Student: The target is a HicA domain protein, the toxin component of a toxin-antitoxin system. Its sequence is: MPYNALGDLYKIEVVKRLQKMGCNVKSVHALNLILEKMGILIHSGDHWLTSKNGVKYTIYSSQVFDADAWHPSIVDAVLEYLQNSGRA

The starting nanobody is: EVQLQASGGGLVQAGGSLRLSCAASRSLSSFSRMGWYRQAPGKQRELVASITDSGLIYYPDSVKGRFAISRDNAENTVYLQMNSLKPEDTAVYYCNTVTSEREVFWGQGTQVTVSS

Modelled complex:
């Protein structure tokens, strides 16, 4: 399923939408690396954690494990980041 | 417990406008997320507008540029301004909220019918 009952996107759907927009993001792993560079995810051992800055794209109010569903505005946020070559 | 009351639906001609209201039983500041959804007969419910407490806003391409979500904290009310309405916008429209405790509440639907 591409999204949950709230319309939040699973990461594979985020990848698909970015590809449709012409972005060279080939996998969920590639997406996670981008989200880490954006400060949205933290790589912790073999797992991904949603950072405090990343929780705004989820229904959670604090840092959590690897959230599986994301507010759809994440697509535009990633697109903007990639177009600006990661400017902070 | 959150009560949500959606209103403002009706019959309108194509090209027309409607403003939906969703009155909440407690302060909008207690919600992390508010949204509008619609469901046409035989179709899945779809998100048409979302706003978060951090100011993130989303519209799908089908309504972008025509619909606008907003809120009035003093009135505890979330709005959906719908412009340039088309027959394919005909649906039951629902509002929902997500609380800071991650509870999800849905309002009753309001019918929007757009005639050609």
């Amino acid at each position: 399923m591409p999204y949950n009952a709230l319309g939040d996107l699973y990461k594979i759907e985020v990848v698909k939408r970015l590809q449709k927009m012409g972005c060279n993001v080939k996998s969920v792993h590639a997406l996670n690396l981008i989200l880490e560079k954006m400060g949205i995810l933290i790589h912790s051992g073999d797992h991904w954690l949603t950072s405090k800055n990343g929780v705004k794209y989820t229904i959670y109010s604090s840092q959590v494990f690897d959230a599986d569903a994301w507010h759809p505005s994440i697509v535009d946020a990633v697109l903007e980041y990639l177009q600006n070559s990661g400017r902070a | 417990e959150v009560q949500l009351q959606a209103s403002g639906g009706g019959l309108v001609q194509a090209g027309g406008s409607l403003r939906l209201s969703c009155a909440a039983s407690r302060s909008l500041s207690s919600f992390s997320r508010m949204g509008w959804y619609r469901q046409a007969p035989g179709k899945q419910r779809e998100l048409v507008a979302s706003i978060t407490d951090s100011g993130l806003i989303y519209y799908p391409d089908s309504v972008k540029g025509r619909f606008a979500i907003s809120r009035d904290n003093a009135e505890n009310t979330v709005y959906l301004q719908m412009n340039s309405l088309k027959p394919e916008d005909t649906a039951v429209y629902y509002c929902n909220t997500v609380t800071s405790e991650r509870e999800v509440f849905w309002g009753q639907g309001t019918q929007v019918t757009v005639s050609s």

How does it sit?

Tutor: The structures and binding outcomes here are all computed, not measured. Numbering runs sequentially along each chain, and every substitution is in the nanobody.

Its CDR1 residue Arg33 forms a salt bridge with target Asp8 and a hydrogen bond to the backbone of target Thr58. Nanobody Arg33, Ser50 and Thr52 gather around target His71. In CDR2, Leu56 lies against the target's helical Lys56 and Tyr57, and Tyr58 against its Pro72. Framework Tyr37 and CDR3 residues Val98 and Val104 meet target Leu6, while CDR3's Arg102 rests on the target loop at Ile59 and Tyr60.

Student: What happens with p.Thr52Ser in CDR2 and p.Ser100Arg in CDR3?

Tutor: That mutant comes out far behind in the prediction, with no reliable pose. Serine lacks a methyl group of Thr52, which packs against target His71, and arginine adds bulk and charge where Ser100 only grazes target Ser61. Their effects cannot be separated here.

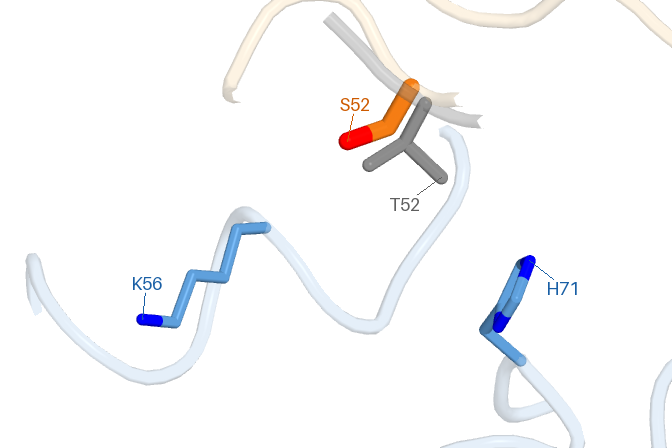
The p.Thr52Ser site near target Lys56 and His71, with the old side chain gray, the new one orange and target residues blue. Throughout, dashed lines are the polar contacts of just the one model drawn; some don't hold up in repeat predictions, and the text doesn't count them.

Student: And p.Tyr58Glu, in CDR2?

Tutor: It is predicted to be severely damaging, leaving no convincing complex. Tyrosine offers target Pro72 a flat aromatic face, a common partner for proline, and a charged glutamate probably cannot replace that.

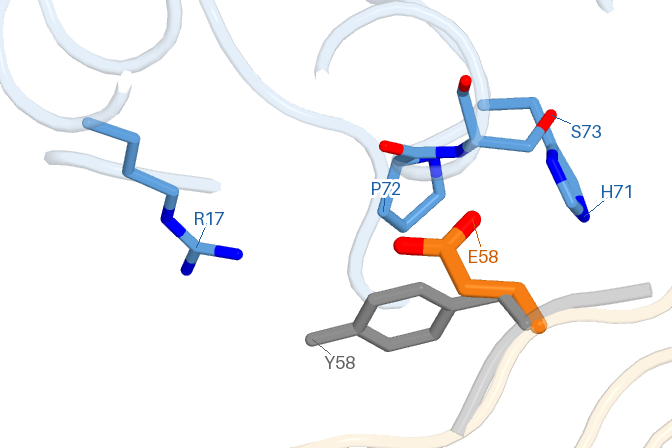
The p.Tyr58Glu mutant laid onto the earlier pose, near target His71, Pro72 and Ser73.

Student: What about p.Arg33Thr with p.Leu56Ile?

Tutor: The modelled interaction gets much weaker, and the pose is uncertain. Threonine cannot make Arg33's salt bridge to target Asp8, a plausible cause, although isoleucine also changes the shape offered to target Lys56 and Tyr57.

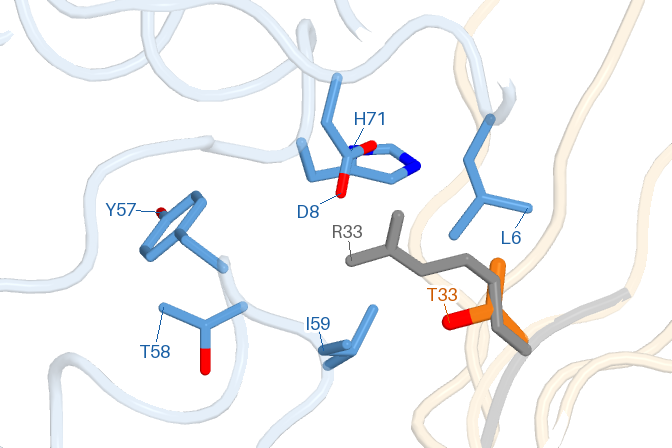
The p.Arg33Thr site laid onto the earlier pose, near target Asp8, Thr58 and His71.

Student: Suppose p.Leu56Ile comes with p.Tyr58Leu.

Tutor: This pair is expected to hurt badly, and no dependable pose emerges. Both positions stay hydrophobic, so greasiness alone seems insufficient. The missing ring over target Pro72 or the altered branching beside target Tyr57 could be responsible.

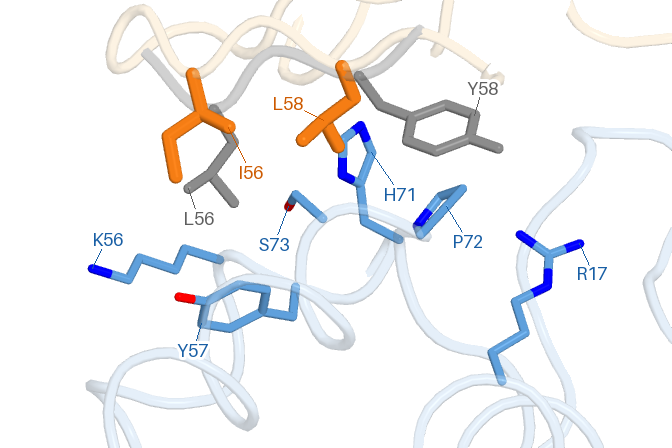
The p.Leu56Ile and p.Tyr58Leu mutant laid onto the earlier pose, near target Lys56, Tyr57 and Pro72.

Student: How does p.Tyr58Arg fare?

Tutor: It is predicted to impair binding greatly, with no settled placement. Neither charge suits this position, which suggests that target Pro72 prefers a ring to a flexible, charged chain.

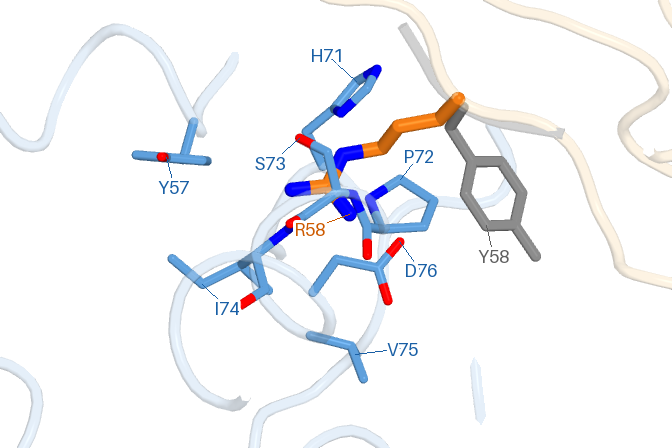
The p.Tyr58Arg mutant laid onto the earlier pose, near target Pro72, Ser73 and Asp76.

Student: And p.Tyr58Phe together with p.Val98Ala in CDR3?

Tutor: That mutant comes out ahead in the prediction and becomes the working design. Phe58 keeps the ring on target Pro72, so the hydroxyl appears dispensable, and the smaller Ala98 still touches target Leu6. Nanobody Ser32 and Arg33 now pack against target Ile59, with Ser32 also hydrogen-bonding to its backbone. Meanwhile, nanobody Tyr37 stops packing on target Leu6, and Arg102 on target Tyr60. Either substitution could account for the gain.

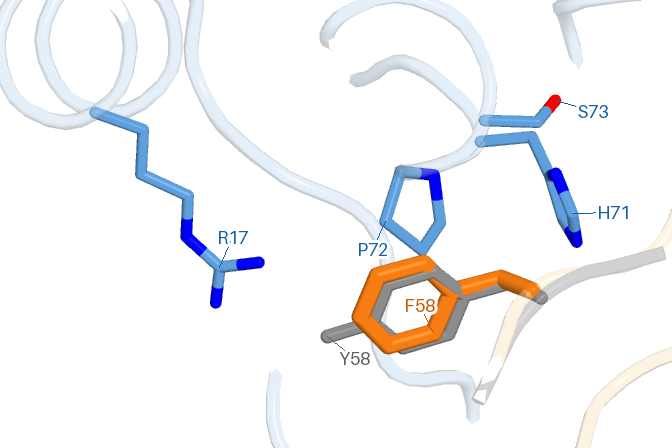
The p.Tyr58Phe site near target His71, Pro72 and Ser73.

Student: From there, what do p.Ser54Lys and p.Leu56Arg do in CDR2?

Tutor: They are predicted to be highly damaging, and the complex has no trustworthy pose. Ser54 brushes target Lys56 and Leu56 packs against it, so the new positive charges may be repelled by that lysine.

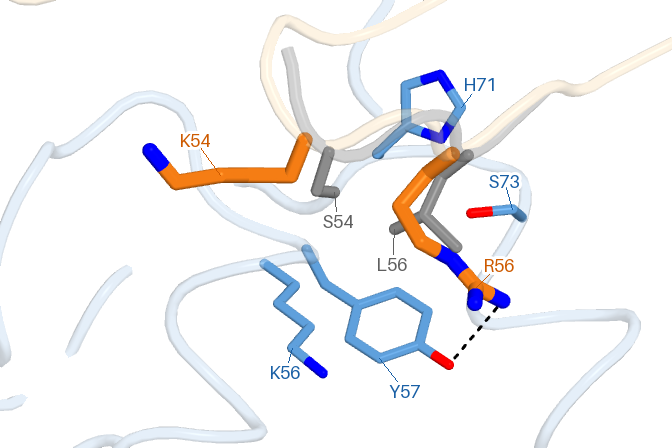
The p.Ser54Lys and p.Leu56Arg sites near target Lys56 and Tyr57.

Student: What about p.Arg33Ser alone?

Tutor: The modelled interaction becomes far weaker, without a credible pose. Arg33 pairs with target Asp8, bonds to the target's Thr58 backbone and packs on its Ile59 and His71. Serine is short and uncharged, so both reach and charge probably matter.

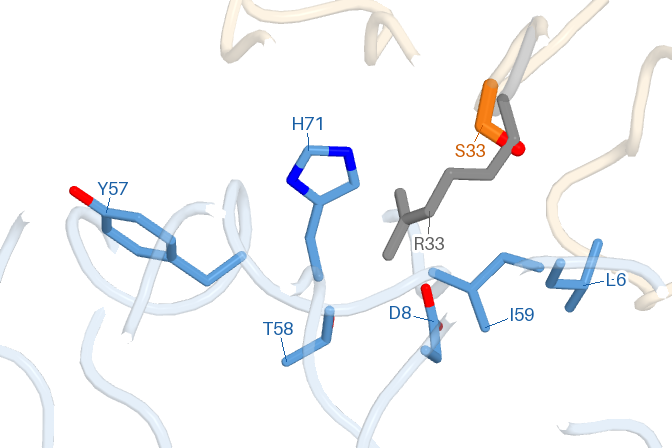
The p.Arg33Ser mutant laid onto the earlier pose, near target Asp8, Thr58, Ile59 and His71.

Student: And p.Leu56His with p.Phe58Asn?

Tutor: Together they are expected to hurt a great deal, and the nanobody finds no clear position. More polar groups replace the hydrophobic ones covering target Tyr57 and Pro72. That likely costs packing, though each substitution's share is unknown.

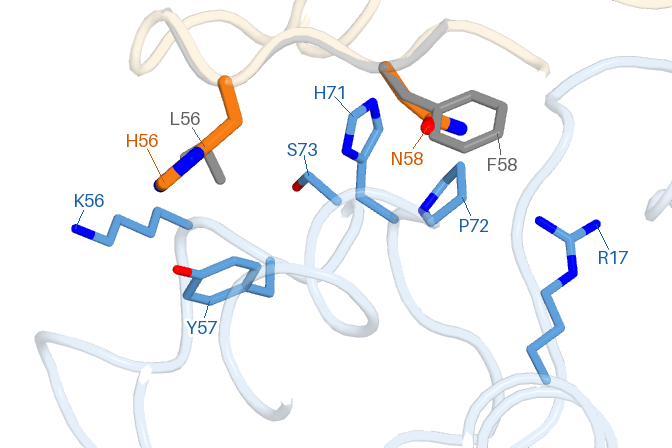
The p.Leu56His and p.Phe58Asn mutant laid onto the earlier pose, near target Lys56, Tyr57 and Pro72.

Student: What does p.Leu56Ile do by itself?

Tutor: It falls behind the working design in the prediction. Ile56 still packs on target Lys56 and Tyr57. Nanobody Phe58 even gains contact with target Ser73, while Tyr37 and Arg102 add hydrogen bonds to the target's Gly7 backbone and Tyr3, respectively. The contacts therefore don't explain the loss; perhaps branching close to the backbone fits less well.

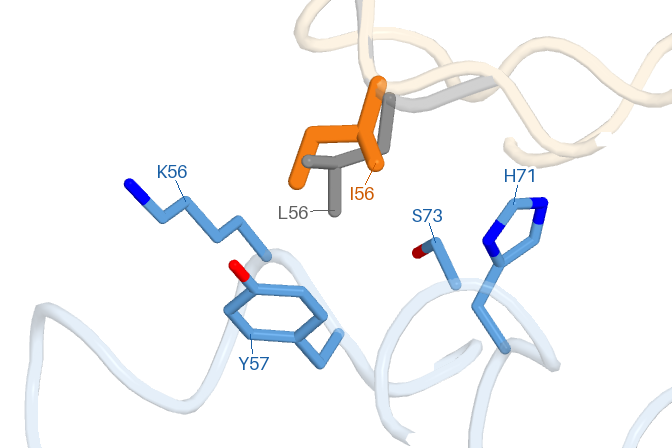
The p.Leu56Ile site near target Lys56 and Tyr57.

Student: How about p.Ser32Ile in CDR1 with p.Thr52Ser?

Tutor: The pair is predicted to improve binding, and both substitutions enter the working design. Ile32 gives up serine's hydrogen bond to the backbone of target Ile59 but offers that residue a hydrophobic partner. Ser52 only skims target His71, which nanobody Leu56 now reaches, and nanobody Leu47 and Phe58 meet target Tyr3.

Nanobody Arg33 loses its contacts with target Thr58 and Ile59, and Tyr37 loses a bond to the backbone of target Ala5. The new packing may outweigh those losses, but neither substitution can be credited alone.

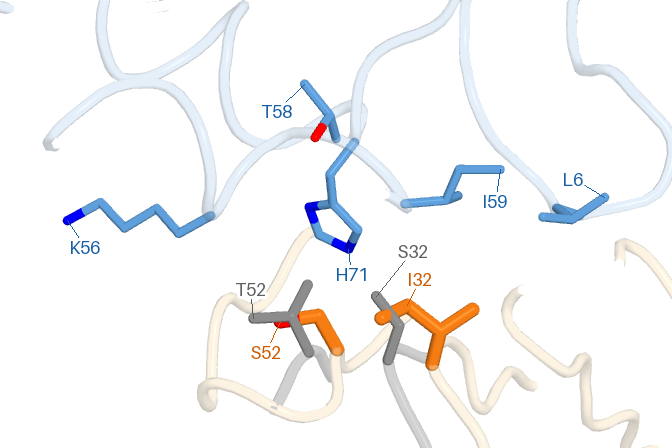
The p.Ser32Ile and p.Thr52Ser sites near target Ile59 and His71.

Student: What follows from p.Arg33Trp and p.Phe58Ser?

Tutor: The mutant comes out far behind in the prediction, with no believable pose. Tryptophan has bulk but no charge for target Asp8, and serine removes the ring that now touches target Tyr3, Pro72 and Ser73. Either loss might be enough.

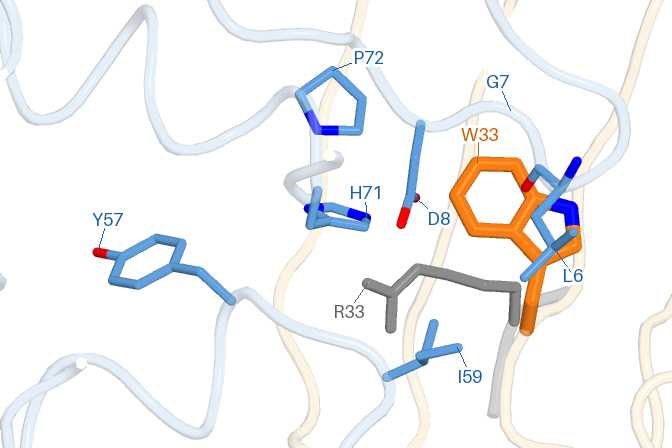
The p.Arg33Trp site laid onto the earlier pose, near target Asp8, Tyr57 and His71.

Student: And p.Leu56Arg on its own?

Tutor: It is predicted to impair binding sharply, and the pose is again unresolved. Leucine lies against target Lys56, Tyr57 and His71. Arginine probably fits that surface poorly and brings like charges together, even without a lysine at nanobody position 54.

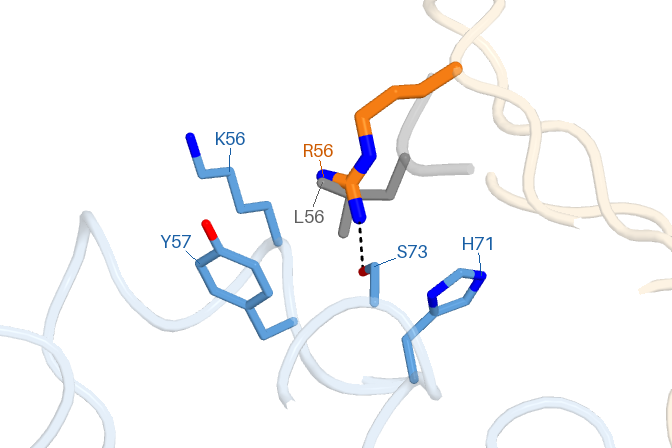
The p.Leu56Arg site near target Lys56, Tyr57 and His71.

Student: What about p.Leu56Pro with p.Ser100Thr?

Tutor: The modelled interaction gets much weaker. Pro56 keeps leucine's partners, and nanobody Ser54 gains packing and a backbone hydrogen bond with target Lys56. However, nanobody Arg33 loses its bond to the backbone of target Tyr57, and Thr100 makes no lasting contact where serine grazed target Ile59. Proline may strain CDR2, but these contacts hardly explain so large a drop.

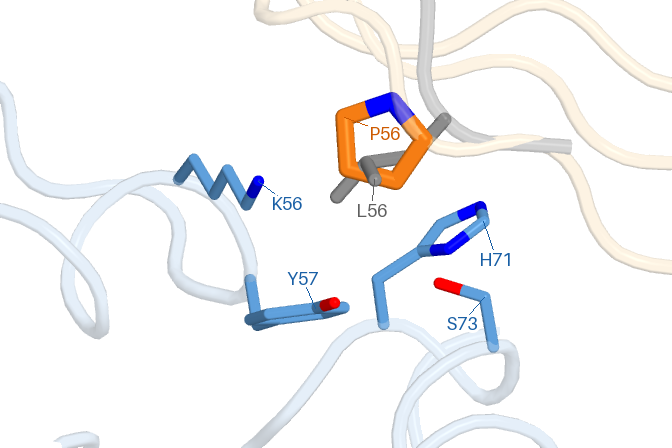
The p.Leu56Pro site near target Lys56, Tyr57 and His71.

Student: How does p.Ile32Phe compare?

Tutor: It is expected to hurt considerably. Phe32 packs on target Ile59 just as isoleucine does, so the contacts offer no clear reason. The rigid ring may be too bulky for a spot that accepts serine and isoleucine.

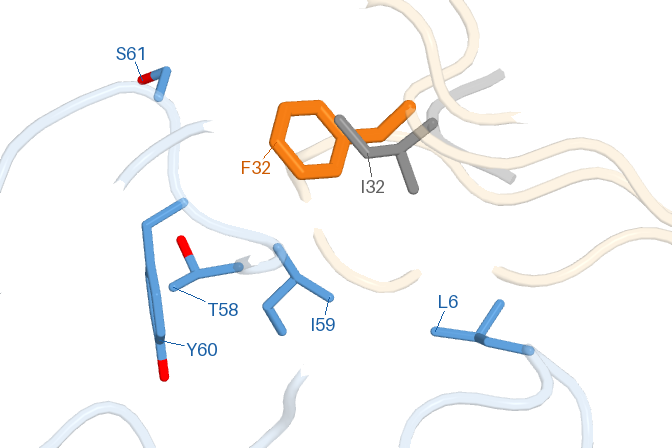
The p.Ile32Phe site near target Leu6, Ile59 and Tyr60.

Student: And p.Ser100Arg by itself?

Tutor: It is predicted to be advantageous and joins the working design. Serine scarcely reaches target Ile59, whereas Arg100 packs on target Ile59 and Ser61 and hydrogen-bonds to the backbone of target Ile59 and Tyr60. Its length and hydrogen-bond donors seem well matched to this loop.

Ser52 and Arg100 are now both present, although that pair fares very badly in the prediction for the starting nanobody. Their effect apparently depends on the other substitutions.

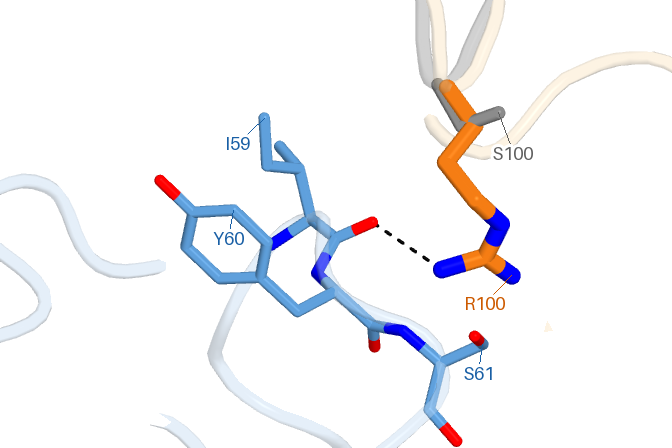
The p.Ser100Arg site near target Ile59, Tyr60 and Ser61.

Student: Which design is best overall?

Tutor: The one carrying p.Ser32Ile, p.Thr52Ser, p.Tyr58Phe, p.Val98Ala and p.Ser100Arg. It comes out far ahead of the start in the prediction, with a confidently modelled interface. Its sequence is: EVQLQASGGGLVQAGGSLRLSCAASRSLSSFIRMGWYRQAPGKQRELVASISDSGLIFYPDSVKGRFAISRDNAENTVYLQMNSLKPEDTAVYYCNTATREREVFWGQGTQVTVSS

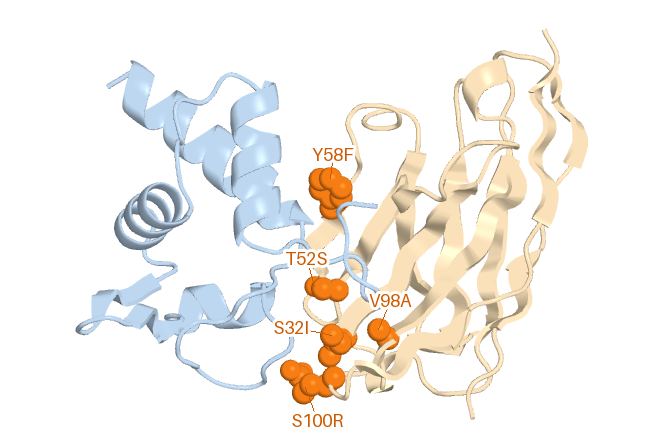
The whole final complex, with the target pale blue, the nanobody pale orange and side chains that differ from the start as orange spheres.

Student: So what does this target want from a binder?

Tutor: The predictions favor arginine at nanobody position 33 to pair with target Asp8, an aromatic ring at 58 over target Pro72, and leucine at 56 against target Lys56, Tyr57 and His71. Around target Ile59, they favor a medium-sized hydrophobic residue at nanobody position 32 and, in this setting, arginine at 100 to bond with the loop's backbone.

Supporting contacts, not tested individually, include nanobody Ser50 bonding to target His71, Lys64 pairing with target Asp76, and Ala98 and Arg102 covering target Leu6.

On the nanobody, the predictions argue against removing Arg33, putting charge at 58, placing arginine or isoleucine at 56, or using phenylalanine at 32. They favor matching shape as well as chemistry, since a side chain can keep the same partners and still be predicted to bind less well.